The target is a *Pseudomonas* bacterial spore germination immunoglobulin-like domain-containing protein, possibly just one domain of it: MENDSSKPESDSIVLVPTPLIQNLKEGDKVAADFVIRGWASPYGAVVVVENSNAPYQQFGTAPVTSPTEWEFSLSKHSMGPGSYKISAYTHSGPQISHPTNPLSFEVI

The starting binder is a 126-residue nanobody: EVQLVESGGGVVQPGGSLRLSCAASGFTSELYVMYWYRQAAGIERELIASIPFRGLTWYVKSVKGRFTISRDNSENTMYLQMNSLRAEDTGLYYCAKTELDSSSSSYDYETVDLYWGQGTLVTVSS

Structure prediction before any mutation:
Amino acid sequence: MENDSSKPESDSIVLVPTPLIQNLKEGDKVAADFVIRGWASPYGAVVVVENSNAPYQQFGTAPVTSPTEWEFSLSKHSMGPGSYKISAYTHSGPQISHPTNPLSFEVI
Amino acid sequence: EVQLVESGGGVVQPGGSLRLSCAASGFTSELYVMYWYRQAAGIERELIASIPFRGLTWYVKSVKGRFTISRDNSENTMYLQMNSLRAEDTGLYYCAKTELDSSSSSYDYETVDLYWGQGTLVTVSS
Repeated sequence: MENDSSKPESDSIVLVPTPLIQNLKEGDKVAADFVIRGWASPYGAVVVVENSNAPYQQFGTAPVTSPTEWEFSLSKHSMGPGSYKISAYTHSGPQISHPTNPLSFEVI
Repeated sequence: EVQLVESGGGVVQPGGSLRLSCAASGFTSELYVMYWYRQAAGIERELIASIPFRGLTWYVKSVKGRFTISRDNSENTMYLQMNSLRAEDTGLYYCAKTELDSSSSSYDYETVDLYWGQGTLVTVSS
């Protein structure tokens, strides 16, 4: 008699979409006042931009505002001249996305 | 094969504390999210806290401020520190895990596997 209400084997969970970085690509060189722009869902979620070279460090967060857009200002997050490798992912309450592939760029 | 083993459950008085552990093994990726769920008798299993490999921890409102999820980076072990326990916290506590992939972007919601432990019982009674 199985009275087990647990789920001892795999089940499934829904992830939110991975954000898109739209105006920055591998190897770009940008000014220190550059603003990363992108797409993410759902509205009201938070995109986390993190240091791929130090995976427990984040550079900061950006809210997903209207309609599915986010912006991340390098200067507001103290990302001065130097070489960077970033990943981004979305949080919406308990939900999370897959991260983007790491992306390298330079601030000049 | 992913295995999740919970421990630390027991009987405690109201206002007391317990620390649950979830030892994970068999995973092949550093990209994951771990979760704590609980299930009281006659109720559907409830997600109460999550901790991704990187990023933001999350708590359901009923436990926020009383429970703390954490991870030992060197041991693949997740913990749930439960303070100020109440009778309503009685239940079977499960850890769970899903793996993430930094592959190309998905512009849609995606269903991924969630793996469960066997549970550890917490009883809060006078």

Numbering runs sequentially along each chain, without an antibody scheme. The binder's long CDR3 loop pairs with the target strand around Ile13 and Leu15 and reaches the loop containing His98 and Pro99. CDR2 covers a neighbouring target patch around His91, Pro94 and Ile96. All structures and binding outcomes here are computed, not measured.

Following p.Ser103Val, how does the binder compare with the starting design? It is predicted to bind better. In CDR3, serine only grazes target Asn101. Valine rests against target Thr18 and His98, while its backbone hydrogen-bonds to Pro99 and Asn101. The branched side chain probably helps seat the loop. This candidate becomes the running best.

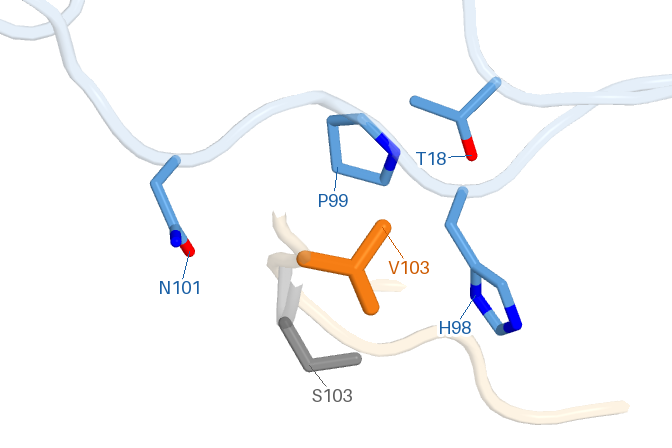
The p.Ser103Val substitution, with the old side chain gray, the new one orange, and target Thr18, His98, Pro99 and Asn101 blue. The close-ups each come from a single predicted structure, whose polar contacts are dashed; some don't hold up in repeat predictions, and the text doesn't count them.

Is predicted binding worse or better with p.Ser50Glu + p.Val112Ile? Much worse. Beforehand, CDR2's Ser50 brushes target Pro94, while CDR3's Val112 bonds to target Ile13's backbone and touches Leu15. Afterwards, the binder cannot be placed reliably. Crowding or buried charge could be responsible, but neither substitution can be singled out. Both are dropped.

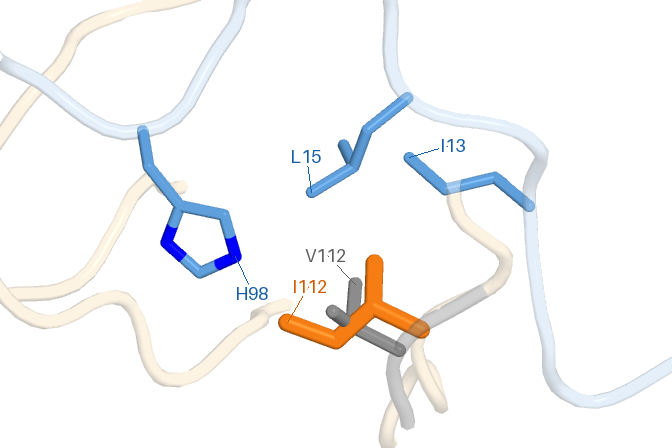
The p.Val112Ile substitution beside target Ile13, Leu15 and His98.

Is modelled binding diminished in the p.Leu56Tyr variant? Yes, it is. This CDR2 leucine leans on target His91, whereas tyrosine only skims Gln58, Tyr89 and His91. The ring may be too bulky to settle here, so leucine stays.

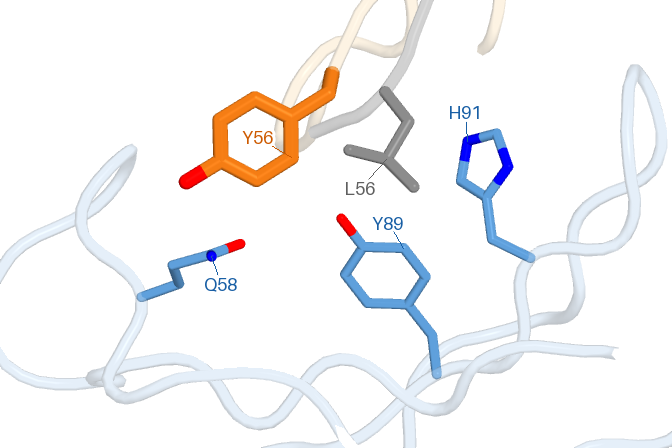
The p.Leu56Tyr substitution with target Gln58, Tyr89 and His91.

How's predicted binding affected by p.Leu114Trp? Very negatively. Both residues, late in CDR3, bond to target Asp11's backbone and contact Ser12 and Ile13. Tryptophan also presses against Asp11, while binder Trp116 loses a hydrogen bond to target Ser10. These modest changes don't explain so large a drop. Leucine is kept.

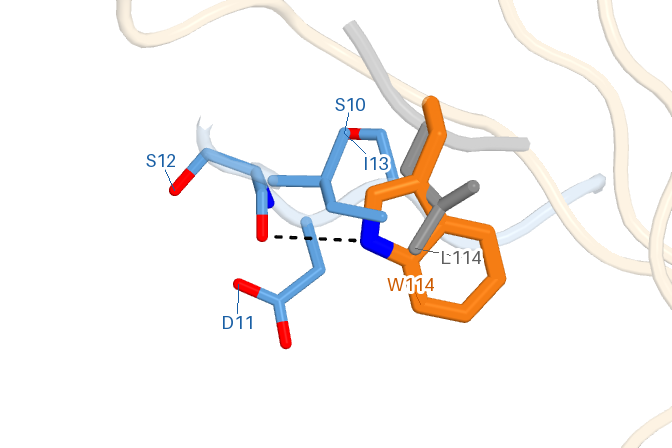
The p.Leu114Trp substitution along target Ser10 to Ile13.

Up, down, or flat: expected binding after p.Thr98Glu? Sharply down. Threonine, at the base of CDR3, touches target Ile13; with glutamate, no dependable binding arrangement emerges. Burying a charge beside that hydrophobic side chain is probably costly, and the candidate is discarded.

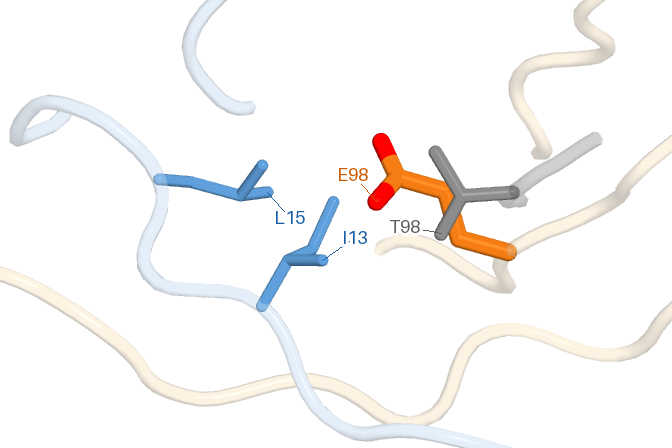
The p.Thr98Glu substitution near target Ile13 and Leu15.

Following p.Ser102Tyr + p.Ser104Asp, how does the binder compare with the running best? It is predicted to bind better. CDR3 position 102 trades a hydrogen bond to target Asn101 for broad contact with Pro99, Asn101 and Pro102. Binder position 104, previously just brushing target Thr18 and Asn101, now hydrogen-bonds to Asn101.

Aromatic rings suit proline surfaces, and aspartate readily accepts hydrogen bonds, so either could help. Both carry forward, despite losses elsewhere that include binder Thr98's contact with target Ile13.

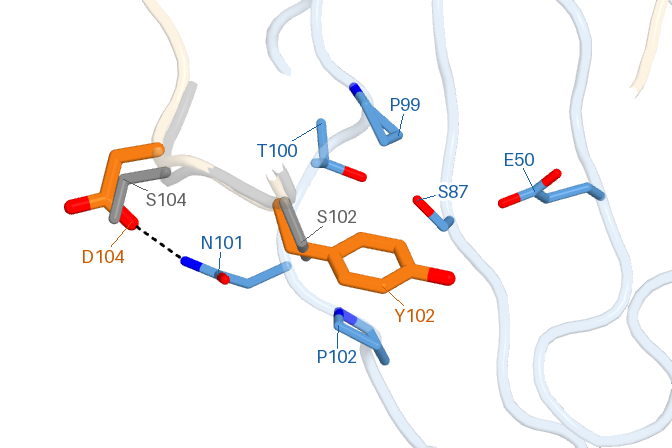
The p.Ser102Tyr + p.Ser104Asp pair beside the target loop from Pro99 to Pro102.

Is modelled binding worse or better with p.Ser105Ile? Worse. This CDR3 serine hydrogen-bonds to target Pro19's backbone and touches Leu20. Isoleucine merely grazes Thr18, and binder Ser106 loses its backbone bond to that target residue. The turn seems to need the small, polar serine, which stays.

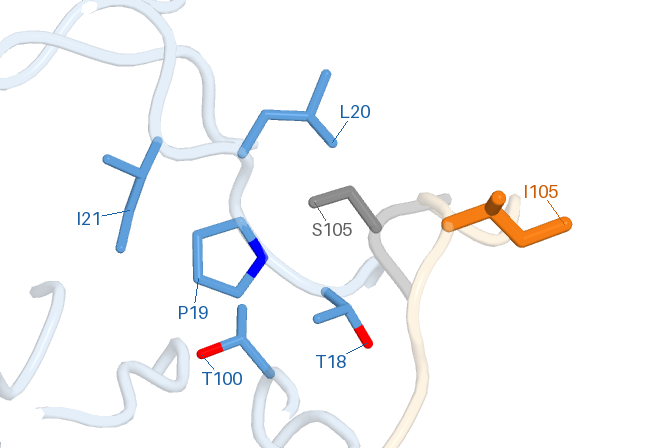
The p.Ser105Ile substitution with target Thr18, Pro19 and Leu20.

Is predicted binding diminished in the p.Pro52Ala variant? No, it is enhanced. Alanine gives up most of this CDR2 proline's contact with target Ile96, but binder Phe53 now meets that residue, and binder Val112 gains contact with target Ile13. Removing the rigid ring may let CDR2 resettle, although its hydrogen bonds to target Tyr89 and His91 disappear. This candidate is the new running best.

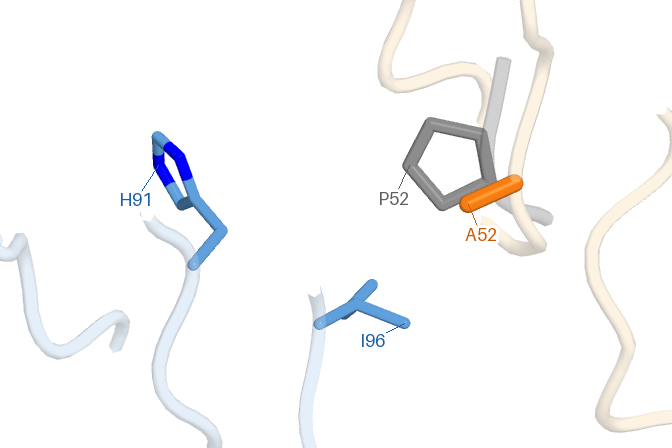
The p.Pro52Ala substitution near target His91 and Ile96.

How's expected binding affected by p.Val112Thr? It isn't, really. Threonine preserves CDR3's backbone bond to target Ile13 and its contact with Leu15. It no longer nestles against Ile13, though binder Thr98 now does. Having valine's shape may be enough. The running best keeps valine.

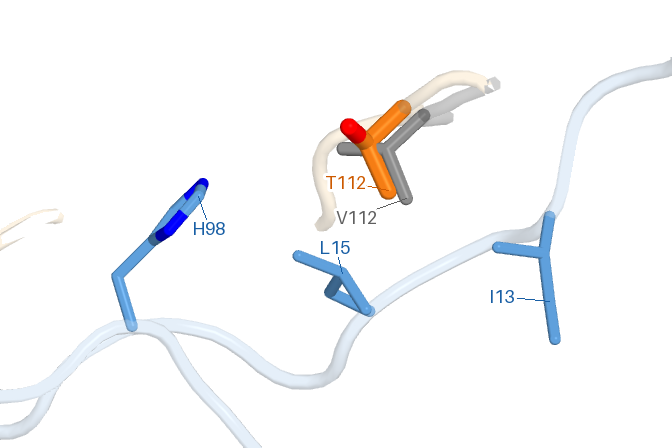
The p.Val112Thr substitution beside target Ile13, Leu15 and His98.

Up, down, or flat: predicted binding after p.Asp101Leu? Flat. Either way, this CDR3 residue hydrogen-bonds to target His98 through its own backbone, which probably explains why such different side chains serve equally well. Aspartate remains.

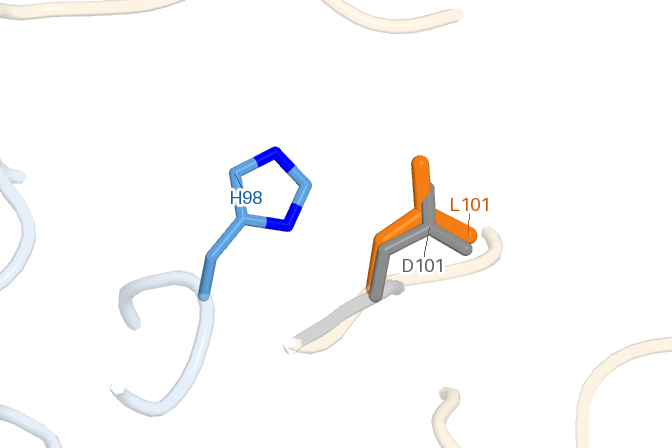
The p.Asp101Leu substitution next to target His98.

Following p.Leu56Met + p.Leu100Val, how does the binder compare with the running best? It is predicted to bind worse. In CDR2, methionine keeps contact with target His91 and adds Val48. In CDR3, valine retains target His98 but exchanges Leu15 for Pro99, which binder Leu31 stops touching. Valine's shorter reach could matter, but the effects can't be separated. Neither substitution is kept.

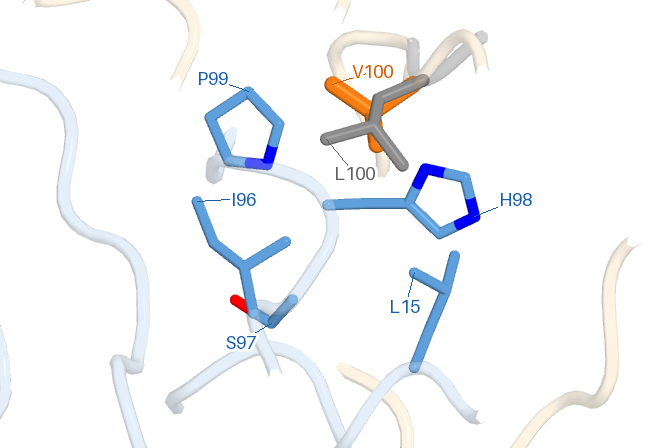
The p.Leu100Val substitution among target Leu15, Ile96, His98 and Pro99.

Is computed binding worse or better with p.Tyr107Gln? Neither; it is about the same. Glutamine lies against target Trp39 as tyrosine does, suggesting that this CDR3 contact doesn't require an aromatic ring. Tyrosine stays.

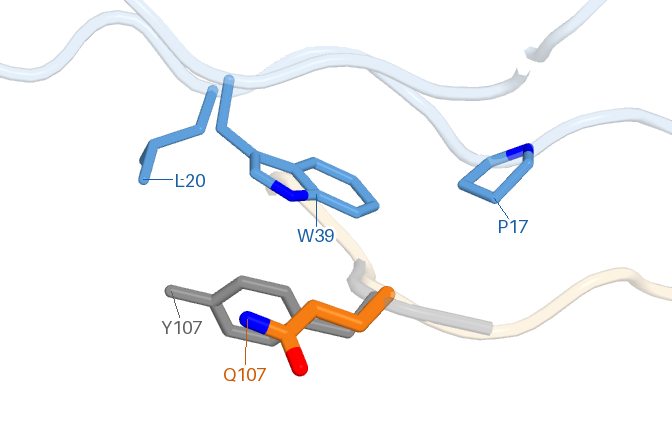
The p.Tyr107Gln substitution with target Pro17, Leu20 and Trp39.

Is predicted binding diminished in the p.Trp58Asp variant? Yes. Both CDR2 residues touch target Gly93 and Pro94, so the contact partners alone don't explain it. A broad ring probably covers this surface better than a small charged group that prefers water. Tryptophan is retained.

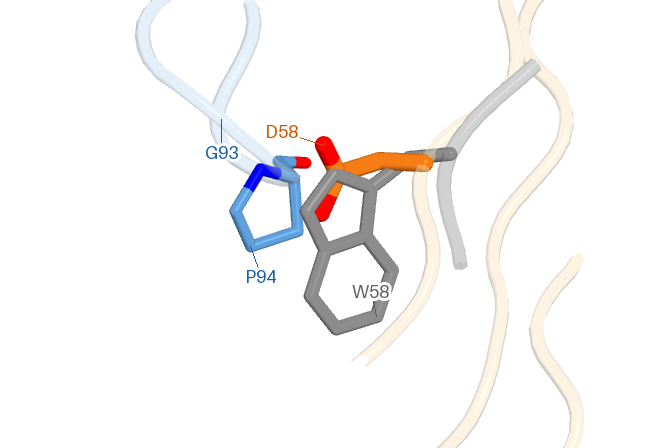
The p.Trp58Asp substitution against target Gly93 and Pro94.

How's modelled binding affected by p.Tyr109Asp? Hardly at all. This CDR3 tyrosine lies across target Val14, Val16 and Pro17 and hydrogen-bonds to Ser41, while aspartate makes no lasting contact. Binder Glu110 gains contact with target His98, but that doesn't clearly explain the tolerance. The running best stands.

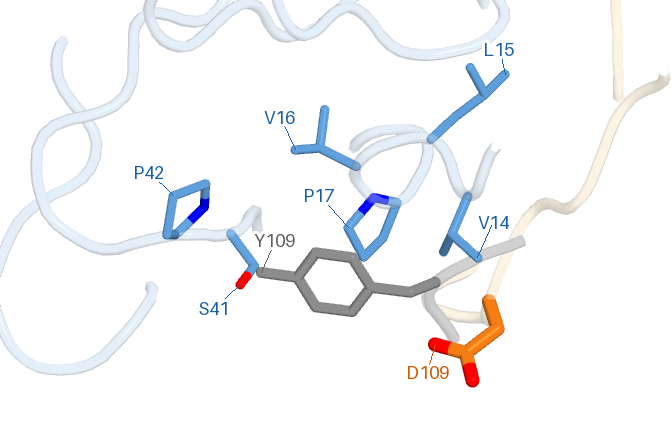
The p.Tyr109Asp substitution near target Val14, Val16, Pro17 and Ser41.

Up, down, or flat: expected binding after p.Leu56Thr? Flat. Threonine maintains CDR2's contact with target His91, so a smaller, more polar side chain appears sufficient. It isn't carried forward.

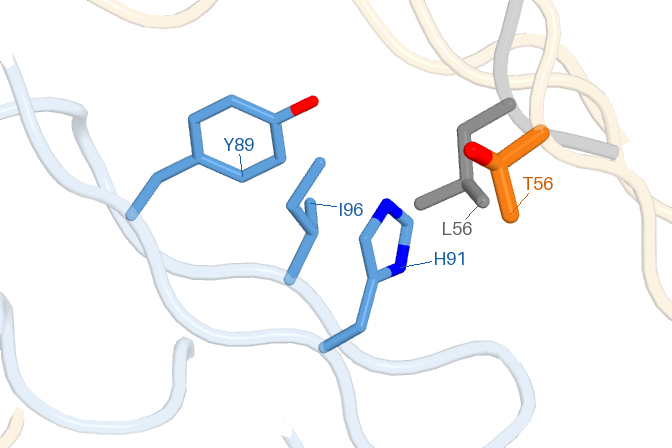
The p.Leu56Thr substitution with target Tyr89, His91 and Ile96.

Following p.Leu56Ile, how does the binder compare with the running best? It is predicted to bind comparably. Isoleucine holds target His91 and also reaches Tyr89, without evident benefit. This CDR2 position seems to accept compact, branched side chains generally, and leucine remains.

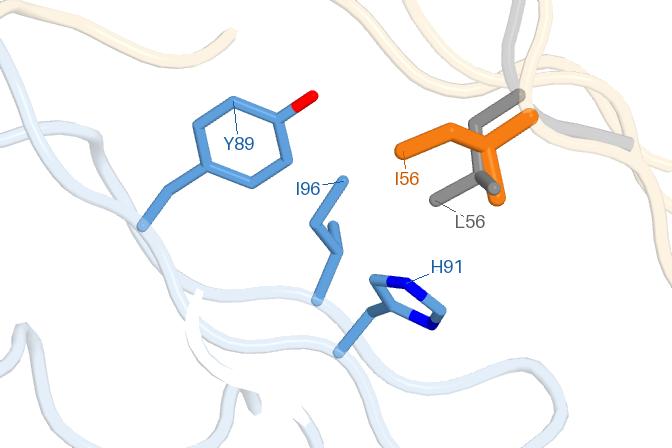
The p.Leu56Ile substitution with target Tyr89, His91 and Ile96.

The best design overall carries p.Pro52Ala + p.Ser102Tyr + p.Ser103Val + p.Ser104Asp. Its interface is confidently modelled, and it is predicted to bind far better than the start: EVQLVESGGGVVQPGGSLRLSCAASGFTSELYVMYWYRQAAGIERELIASIAFRGLTWYVKSVKGRFTISRDNSENTMYLQMNSLRAEDTGLYYCAKTELDYVDSSYDYETVDLYWGQGTLVTVSS

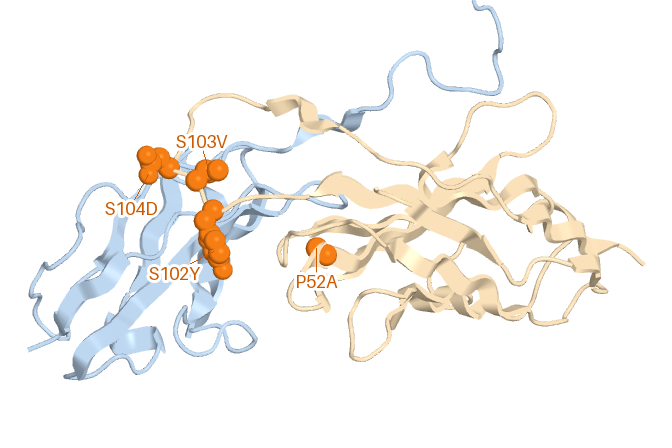
The final complex, with the target pale blue, the binder pale orange and the substituted side chains as orange spheres.

So what does this target want? The predictions favor a CDR3 whose backbone, at binder positions 110, 112 and 114, pairs with target Leu15, Ile13 and Asp11. They also favor close engagement of the target loop from His98 to Pro102, through a compact hydrophobic residue at binder position 103 and an aromatic and an acidic residue at 102 and 104, tested only together. A small hydrogen-bonding side chain suits binder position 105.

In CDR2, they favor alanine over proline at 52, with Phe53 against target Ile96, a compact branched residue at 56 against target His91, and a broad aromatic at 58 over target Gly93 and Pro94. Binder positions 101, 107 and 109 each tolerate the substitution tried.

The binder changes that the predictions warn against are acidic residues at 98 or 58, large rings at 56 or 114, and isoleucine at 105. The pairs p.Ser50Glu + p.Val112Ile and p.Leu56Met + p.Leu100Val are also disfavored, though the responsible member of each is unknown.